User: What surface does this nanobody cover on its target, the PASTA domain-containing protein from Curtobacterium sp. 9128?

Target sequence: MPVKAARSQAESEFKTVVALAPGTWPDGVPAPVPNDCTVEGRKGVQFTCFVEADAPDDPKRLANDAKKHWTDQGYELTETEKHIDEATGAIYAVVAKADGKPSASMSASKIRAHVYVNSICVPGDPDEYR

Starting nanobody: QVQLVESGGGLVQAGGSLRLSCAASGITVNSYIMGWYRQAPGKERELVAGIIPGSDSGYYADSVKGRFTISRDNAKNTVYLQMNSLKPEDTAVYYCAAYRPGDFLNEYWGQGTQVTVSS

Folding the sequences together gives this model.
Amino acid sequence: MPVKAARSQAESEFKTVVALAPGTWPDGVPAPVPNDCTVEGRKGVQFTCFVEADAPDDPKRLANDAKKHWTDQGYELTETEKHIDEATGAIYAVVAKADGKPSASMSASKIRAHVYVNSICVPGDPDEYR
Amino acid sequence: QVQLVESGGGLVQAGGSLRLSCAASGITVNSYIMGWYRQAPGKERELVAGIIPGSDSGYYADSVKGRFTISRDNAKNTVYLQMNSLKPEDTAVYYCAAYRPGDFLNEYWGQGTQVTVSS
Repeated sequence: MPVKAARSQAESEFKTVVALAPGTWPDGVPAPVPNDCTVEGRKGVQFTCFVEADAPDDPKRLANDAKKHWTDQGYELTETEKHIDEATGAIYAVVAKADGKPSASMSASKIRAHVYVNSICVPGDPDEYR
Repeated sequence: QVQLVESGGGLVQAGGSLRLSCAASGITVNSYIMGWYRQAPGKERELVAGIIPGSDSGYYADSVKGRFTISRDNAKNTVYLQMNSLKPEDTAVYYCAAYRPGDFLNEYWGQGTQVTVSS
């Protein structure tokens, strides 16, 4: 897969997940960040899409809606629910993976929510895309 | 065992500066999403600043943009929050947090450091 196609694939998945909860996420989502990776022993590039929201209204619903989306798309899911302390409350996290697709995750608590989408690793040099 | 230890808090007059440090062990700060959060008495804990792998630019809450700068020092495995032009409303306990990219199954928090800004 060409580098720009891998980036676009990650951006498309990221935008789809963000759109599941309109009004939750800040406007002006940052551009994807190129990162180093290794593919079949070669230098690779992968693109990270990330956004944080402050104090979501319903963190459990955010995680469950993302879980449903990734289940419908055929992802393999890993979920956790943890309680760290009273100030943070419960943390709901979902990680989604499938071969040939961007990896994705959602984490939400009463303090914040994150969406993280990482493109597949493809041959290339991250510095060329900075 | 992951530990995040905050330091550098204290009492400072309005308009002053402080630099907070978050020394990490059990993780590599360059490989994690690192964030600073704060909680004032009677308020919810809120994002202050964060930084992700592959970027030297942080992201910031609107209330601190232009005044605070997040950075990391990979050699010392430490994340910093440079706080300039401090205001009384910046008074809070400041917490360091770490999240692994692509694996939000675990997150880690420090114990916090008190920042008090007098008018």

Expert: It covers a face made mostly of strands, including the target's F50, E52, R112, H114 and Y116, with I84 and I111 in loops. Numbering runs sequentially along each chain, without an antibody scheme. All structures and binding effects here come from computation, not measurement.

User: What does E to Q at position 107 of the binder do?

Expert: In CDR3, E107 forms a salt bridge with the target's R112 and lies against its I84 and I91. Predicted binding is greatly reduced. Glutamine keeps only a hydrogen bond to R112, and the binder's Y37 and R45 leave the target's I111. Since the shape hardly changes, the charge probably matters.

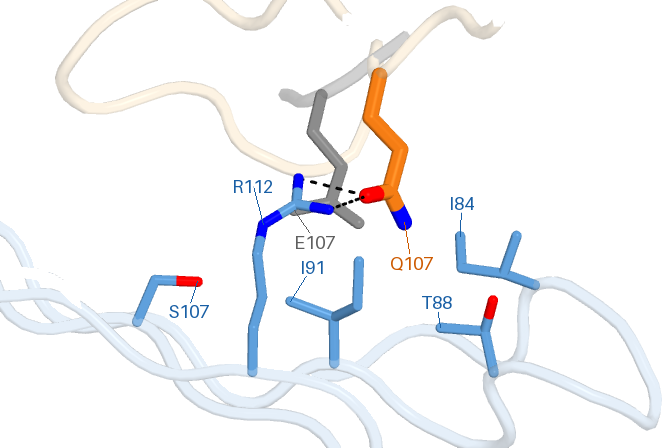
E to Q at position 107 near the target's I84, I91 and R112, with the old side chain gray, the new one orange and target residues blue. Each close-up shows one of several predicted models, with close polar atoms joined by dashes; a bond that most other predictions lack is treated as absent in the text.

User: And G to A at position 54?

Expert: This CDR2 glycine hydrogen-bonds through its backbone to the target's N35 and R130. The mutant is expected to be a far weaker binder. It has no reliable placement on the target, so the reason is tentative: a methyl group may crowd the loop or alter its backbone.

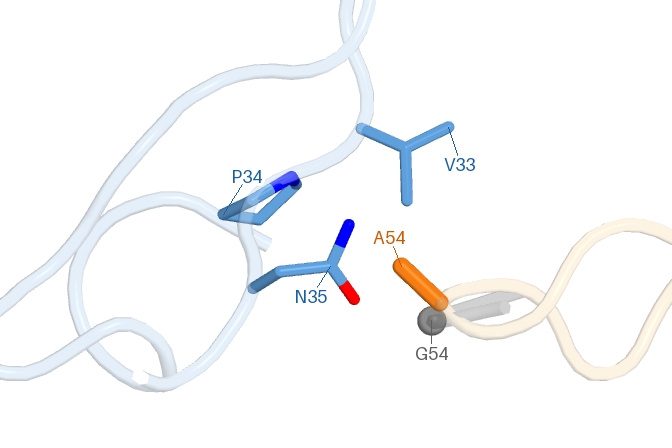
G to A at position 54, overlaid on the earlier pose beside the target's V33, P34 and N35.

User: What about E to L at position 107?

Expert: This removes the glutamate that pairs with the target's R112 beside I84 and I91. Predicted binding is much weaker, and the binding geometry is uncertain. Leucine might suit the isoleucines but, like glutamine, cannot balance the arginine's charge.

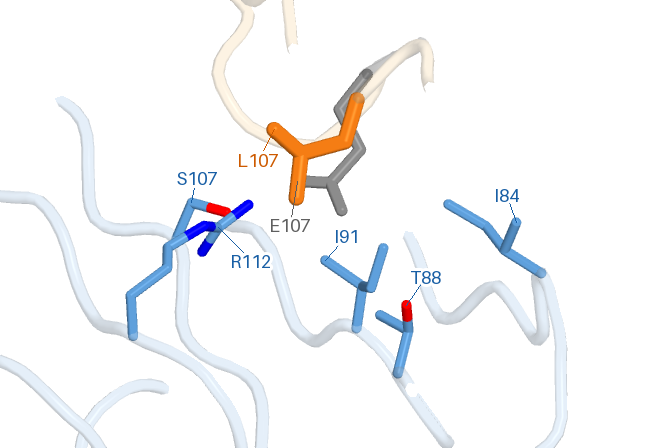
E to L at position 107, overlaid on the earlier pose near the target's I84, I91 and R112.

User: How does F to I at position 104 fare?

Expert: The binder's F104 rests on the target's S107, H114 and Y116. The modelled interaction gets weaker. Isoleucine touches the target's A93 and S107 but neither ring, and the binder's Y99 loses its hydrogen bond to R112. A flat aromatic side chain seems to span this patch better.

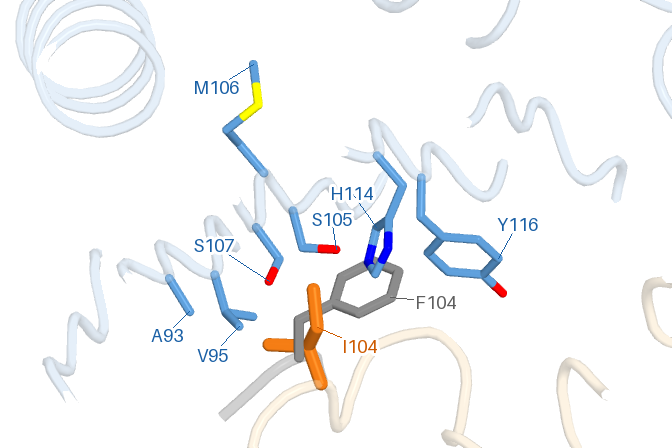
F to I at position 104, with the target's A93, S107, H114 and Y116.

User: What happens with L to A at position 105?

Expert: The binder's L105 sits against the target's T80, with a backbone hydrogen bond to K82. Predicted binding is improved, and this mutant becomes the current lead. Alanine keeps the backbone bond, though the T80 contact and the binder's Y99 hydrogen bond to R112 go. The contacts don't explain the gain; a smaller residue may let CDR3 settle more easily.

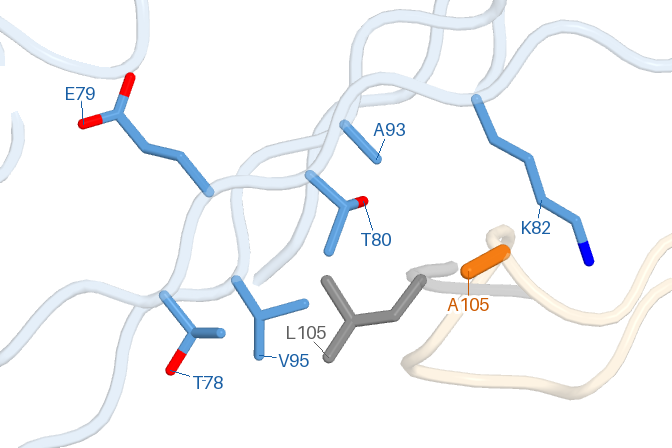
L to A at position 105, near the target's T80 and K82.

User: On that background, what about Y to F at position 59?

Expert: The binder's Y59 lies on the target's F50 and E52 and hydrogen-bonds to E52. Predicted binding is sharply reduced, with no dependable model of the complex. Only the hydroxyl is removed, which suggests that its bond to the glutamate is important.

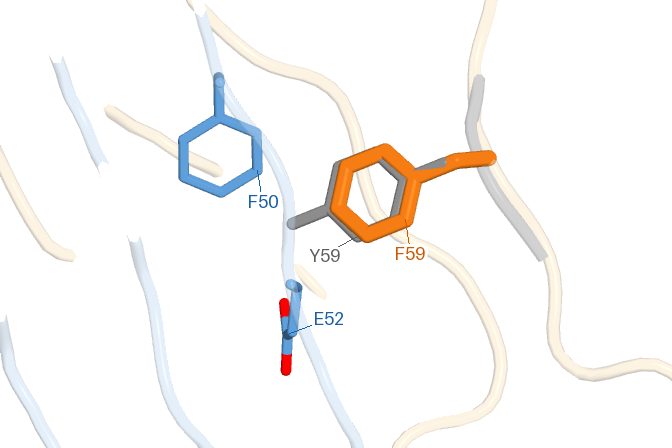
Y to F at position 59, overlaid on the earlier pose by the target's F50 and E52.

User: And F to I at position 104, now alongside A105?

Expert: In the current lead, F104 touches the target's S105, S107, H114 and Y116. Again, predicted binding is weaker. Isoleucine instead meets the target's T78, T80, A93 and V95, while the binder's Y37 gains a hydrogen bond to R112. These apparently cannot make up for leaving the aromatic patch.

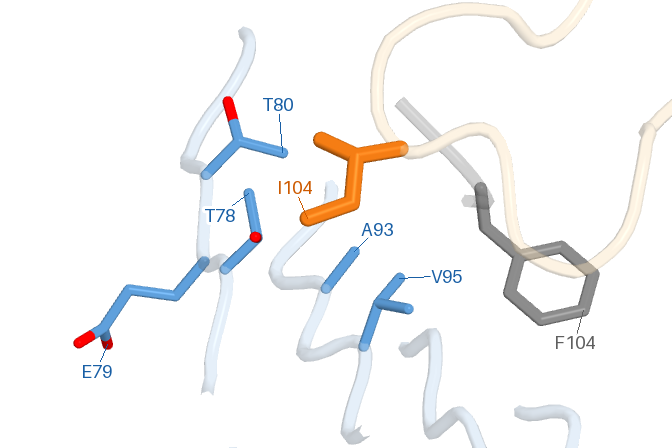
F to I at position 104, with the old binder overlaid on the new pose near the target's T78, T80, A93 and V95.

User: What does G to Q at position 102 do?

Expert: This CDR3 glycine only grazes the target's V95 and S105. The modelled interaction gets much weaker. Glutamine finds no consistent partner, and the binder's Y99 stops resting on R112, although its A105 now touches K82. The loop may need glycine's flexibility.

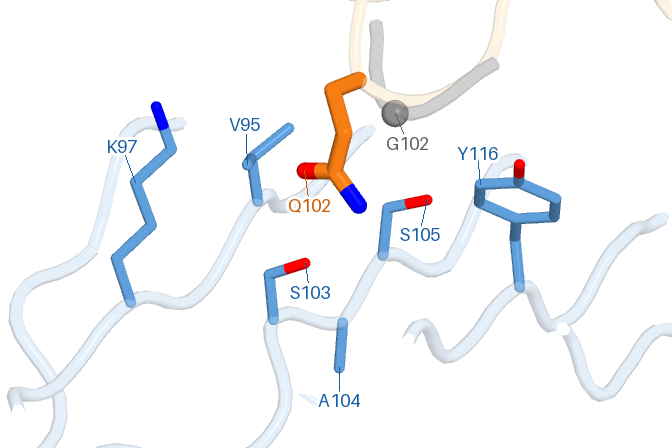
G to Q at position 102, near the target's V95, S105 and Y116.

User: How about P to D at position 53?

Expert: The binder's P53 makes a backbone hydrogen bond to the target's N35. This mutant is expected to be a stronger binder and takes over as the current lead, retaining A105. Aspartate keeps that bond and both touches and hydrogen-bonds to the target's Y116. The binder's I52 also reaches T48, and its F104 backbone bonds to the target's S107. A short polar side chain likely suits the tyrosine's hydroxyl.

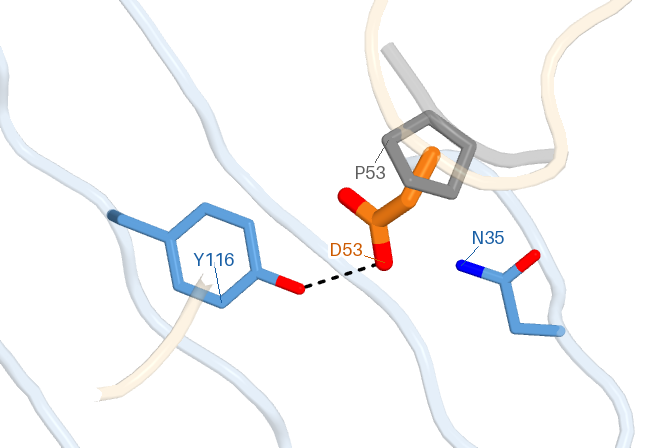
P to D at position 53, beside the target's N35 and Y116.

User: What about G to L at position 102?

Expert: The glycine now just brushes the target's V95. Predicted binding is reduced. Leucine reaches the target's S103, A104 and Y116, and the binder's P101 backbone bonds to the target's S105. However, the binder's F104 leaves that serine and its Y37 shifts from I111 to R112. The added contacts may come at the cost of the overall fit.

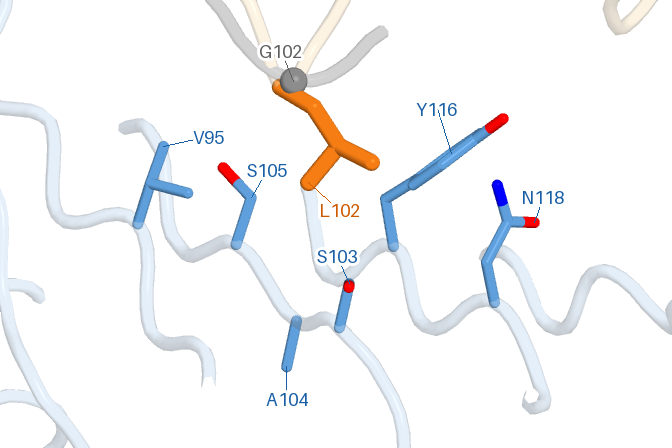
G to L at position 102, with the target's S103, A104, S105 and Y116.

User: And A to N at position 105?

Expert: In the current lead, A105 touches the target's T80. Predicted binding is far weaker. Asparagine hydrogen-bonds to the target's K82, but amid other shifts the binder's D53 loses its backbone bond to N35 and its Y99 comes off R112. As with leucine, a side chain larger than alanine may seat the loop less well.

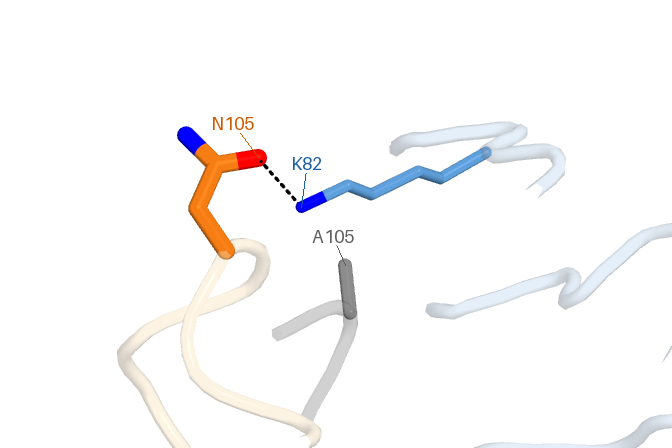
A to N at position 105, with the old binder overlaid on the new pose by the target's K82.

User: What comes of G to N at position 102?

Expert: The glycine's only contact is a faint one with the target's V95. The modelled interaction gets considerably weaker. Asparagine likewise only skims V95, while the binder's Y37 moves from I111 to R112, and its D53 and S55 lose their links to N35 and V33. Every side chain tried here fares worse than glycine, pointing to a constraint on loop shape.

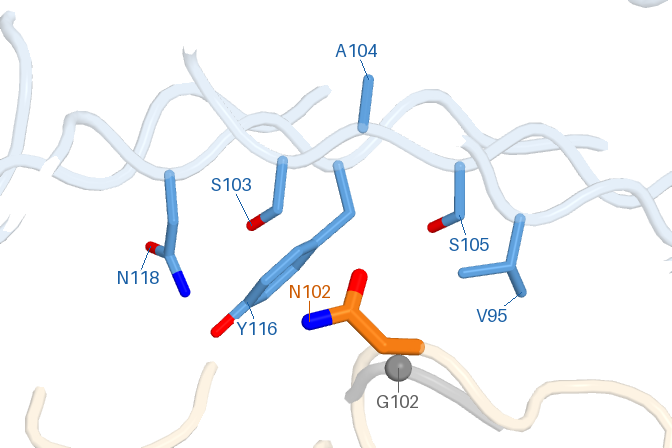
G to N at position 102, near the target's V95, S105 and Y116.

User: How does D to N at position 53 turn out?

Expert: The binder's D53 touches and hydrogen-bonds to the target's Y116, with a backbone bond to N35. Predicted binding is stronger, so the current lead now carries N53 and A105. Asparagine keeps the Y116 interactions but not the N35 bond. The binder's L47 gains contact with the target's D54, while its I52 leaves T48. These exchanges don't clearly explain the gain, but bonding to Y116 appears not to need a charge.

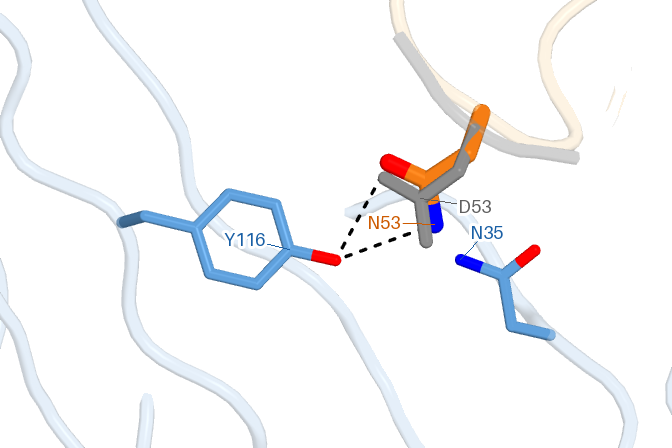
D to N at position 53, beside the target's N35 and Y116.

User: And N to L at position 53?

Expert: The binder's N53 lies against the target's Y116 and hydrogen-bonds to it. The mutant is expected to be a much weaker binder, and its placement is unresolved. Leucine's side chain cannot make that bond. Neither can proline's, so leucine's bulk may also contribute.

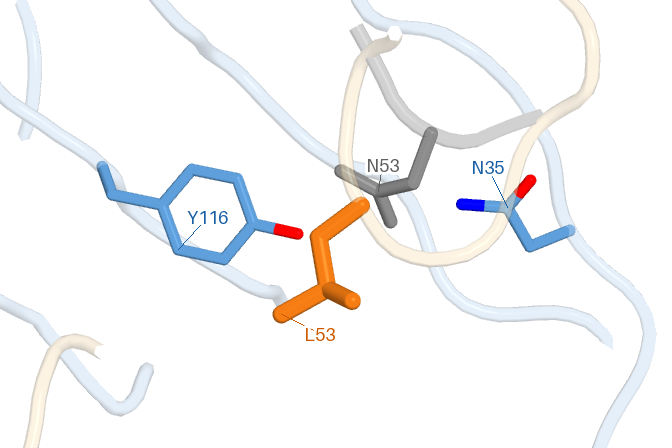
N to L at position 53, near the target's N35 and Y116.

User: What about G to S at position 54?

Expert: The binder's G54 now only lightly contacts the target's V33, P34, N35 and R130. Predicted binding is heavily reduced. Serine just grazes N35, and although the binder's I52 regains T48, its S55, L47 and Y37 lose contact with the target's V33, D54 and I111, respectively. Together with alanine, this suggests that even a small side chain disturbs the loop.

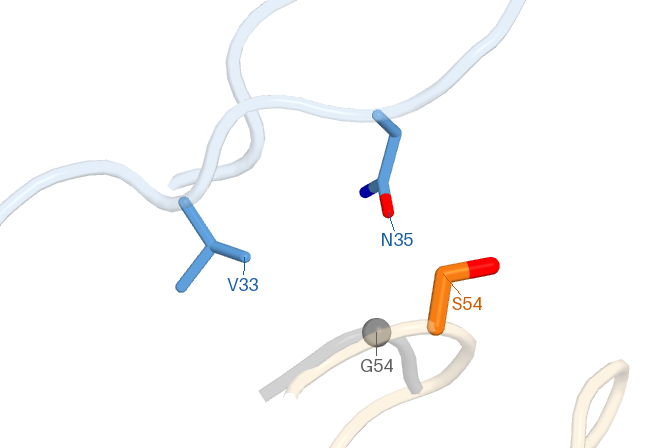
G to S at position 54, by the target's V33 and N35.

User: Which design is best overall?

Expert: The one combining P to N at position 53 with L to A at position 105. Its predicted binding is much stronger than the starting nanobody's, and its interface is modelled with confidence.

Final sequence: QVQLVESGGGLVQAGGSLRLSCAASGITVNSYIMGWYRQAPGKERELVAGIINGSDSGYYADSVKGRFTISRDNAKNTVYLQMNSLKPEDTAVYYCAAYRPGDFANEYWGQGTQVTVSS

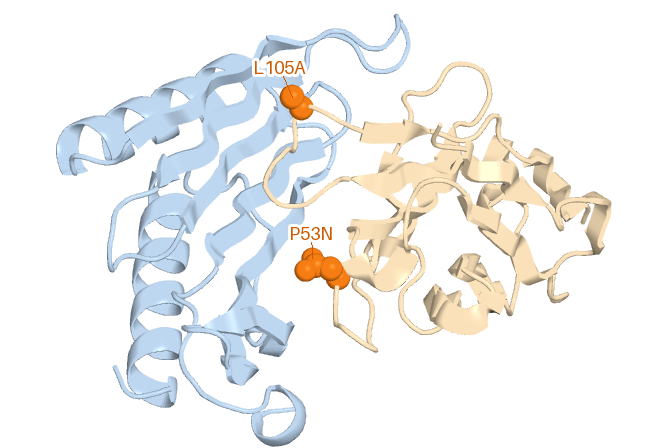
The whole final complex, with the target pale blue, the binder pale orange and side chains that differ from the start as orange spheres.

User: So what does this target want from a binder?

Expert: The predictions favor a negative charge at binder position 107 for the target's R112, a tyrosine at 59 for its F50 and E52, and an aromatic ring at 104 near its Y116. They also favor a short polar residue at 53, preferably asparagine, to bond with Y116, and a small alanine at 105. The binder's I33, Y37, R45, L47, I52 and Y99 add contacts, though no replacement tests them.

The changes to avoid, by these predictions, are neutralizing 107, removing the hydroxyl at 59, putting isoleucine at 104 or leucine at 53, enlarging 105, and replacing the glycines at 54 and 102, even where a side chain would add contacts.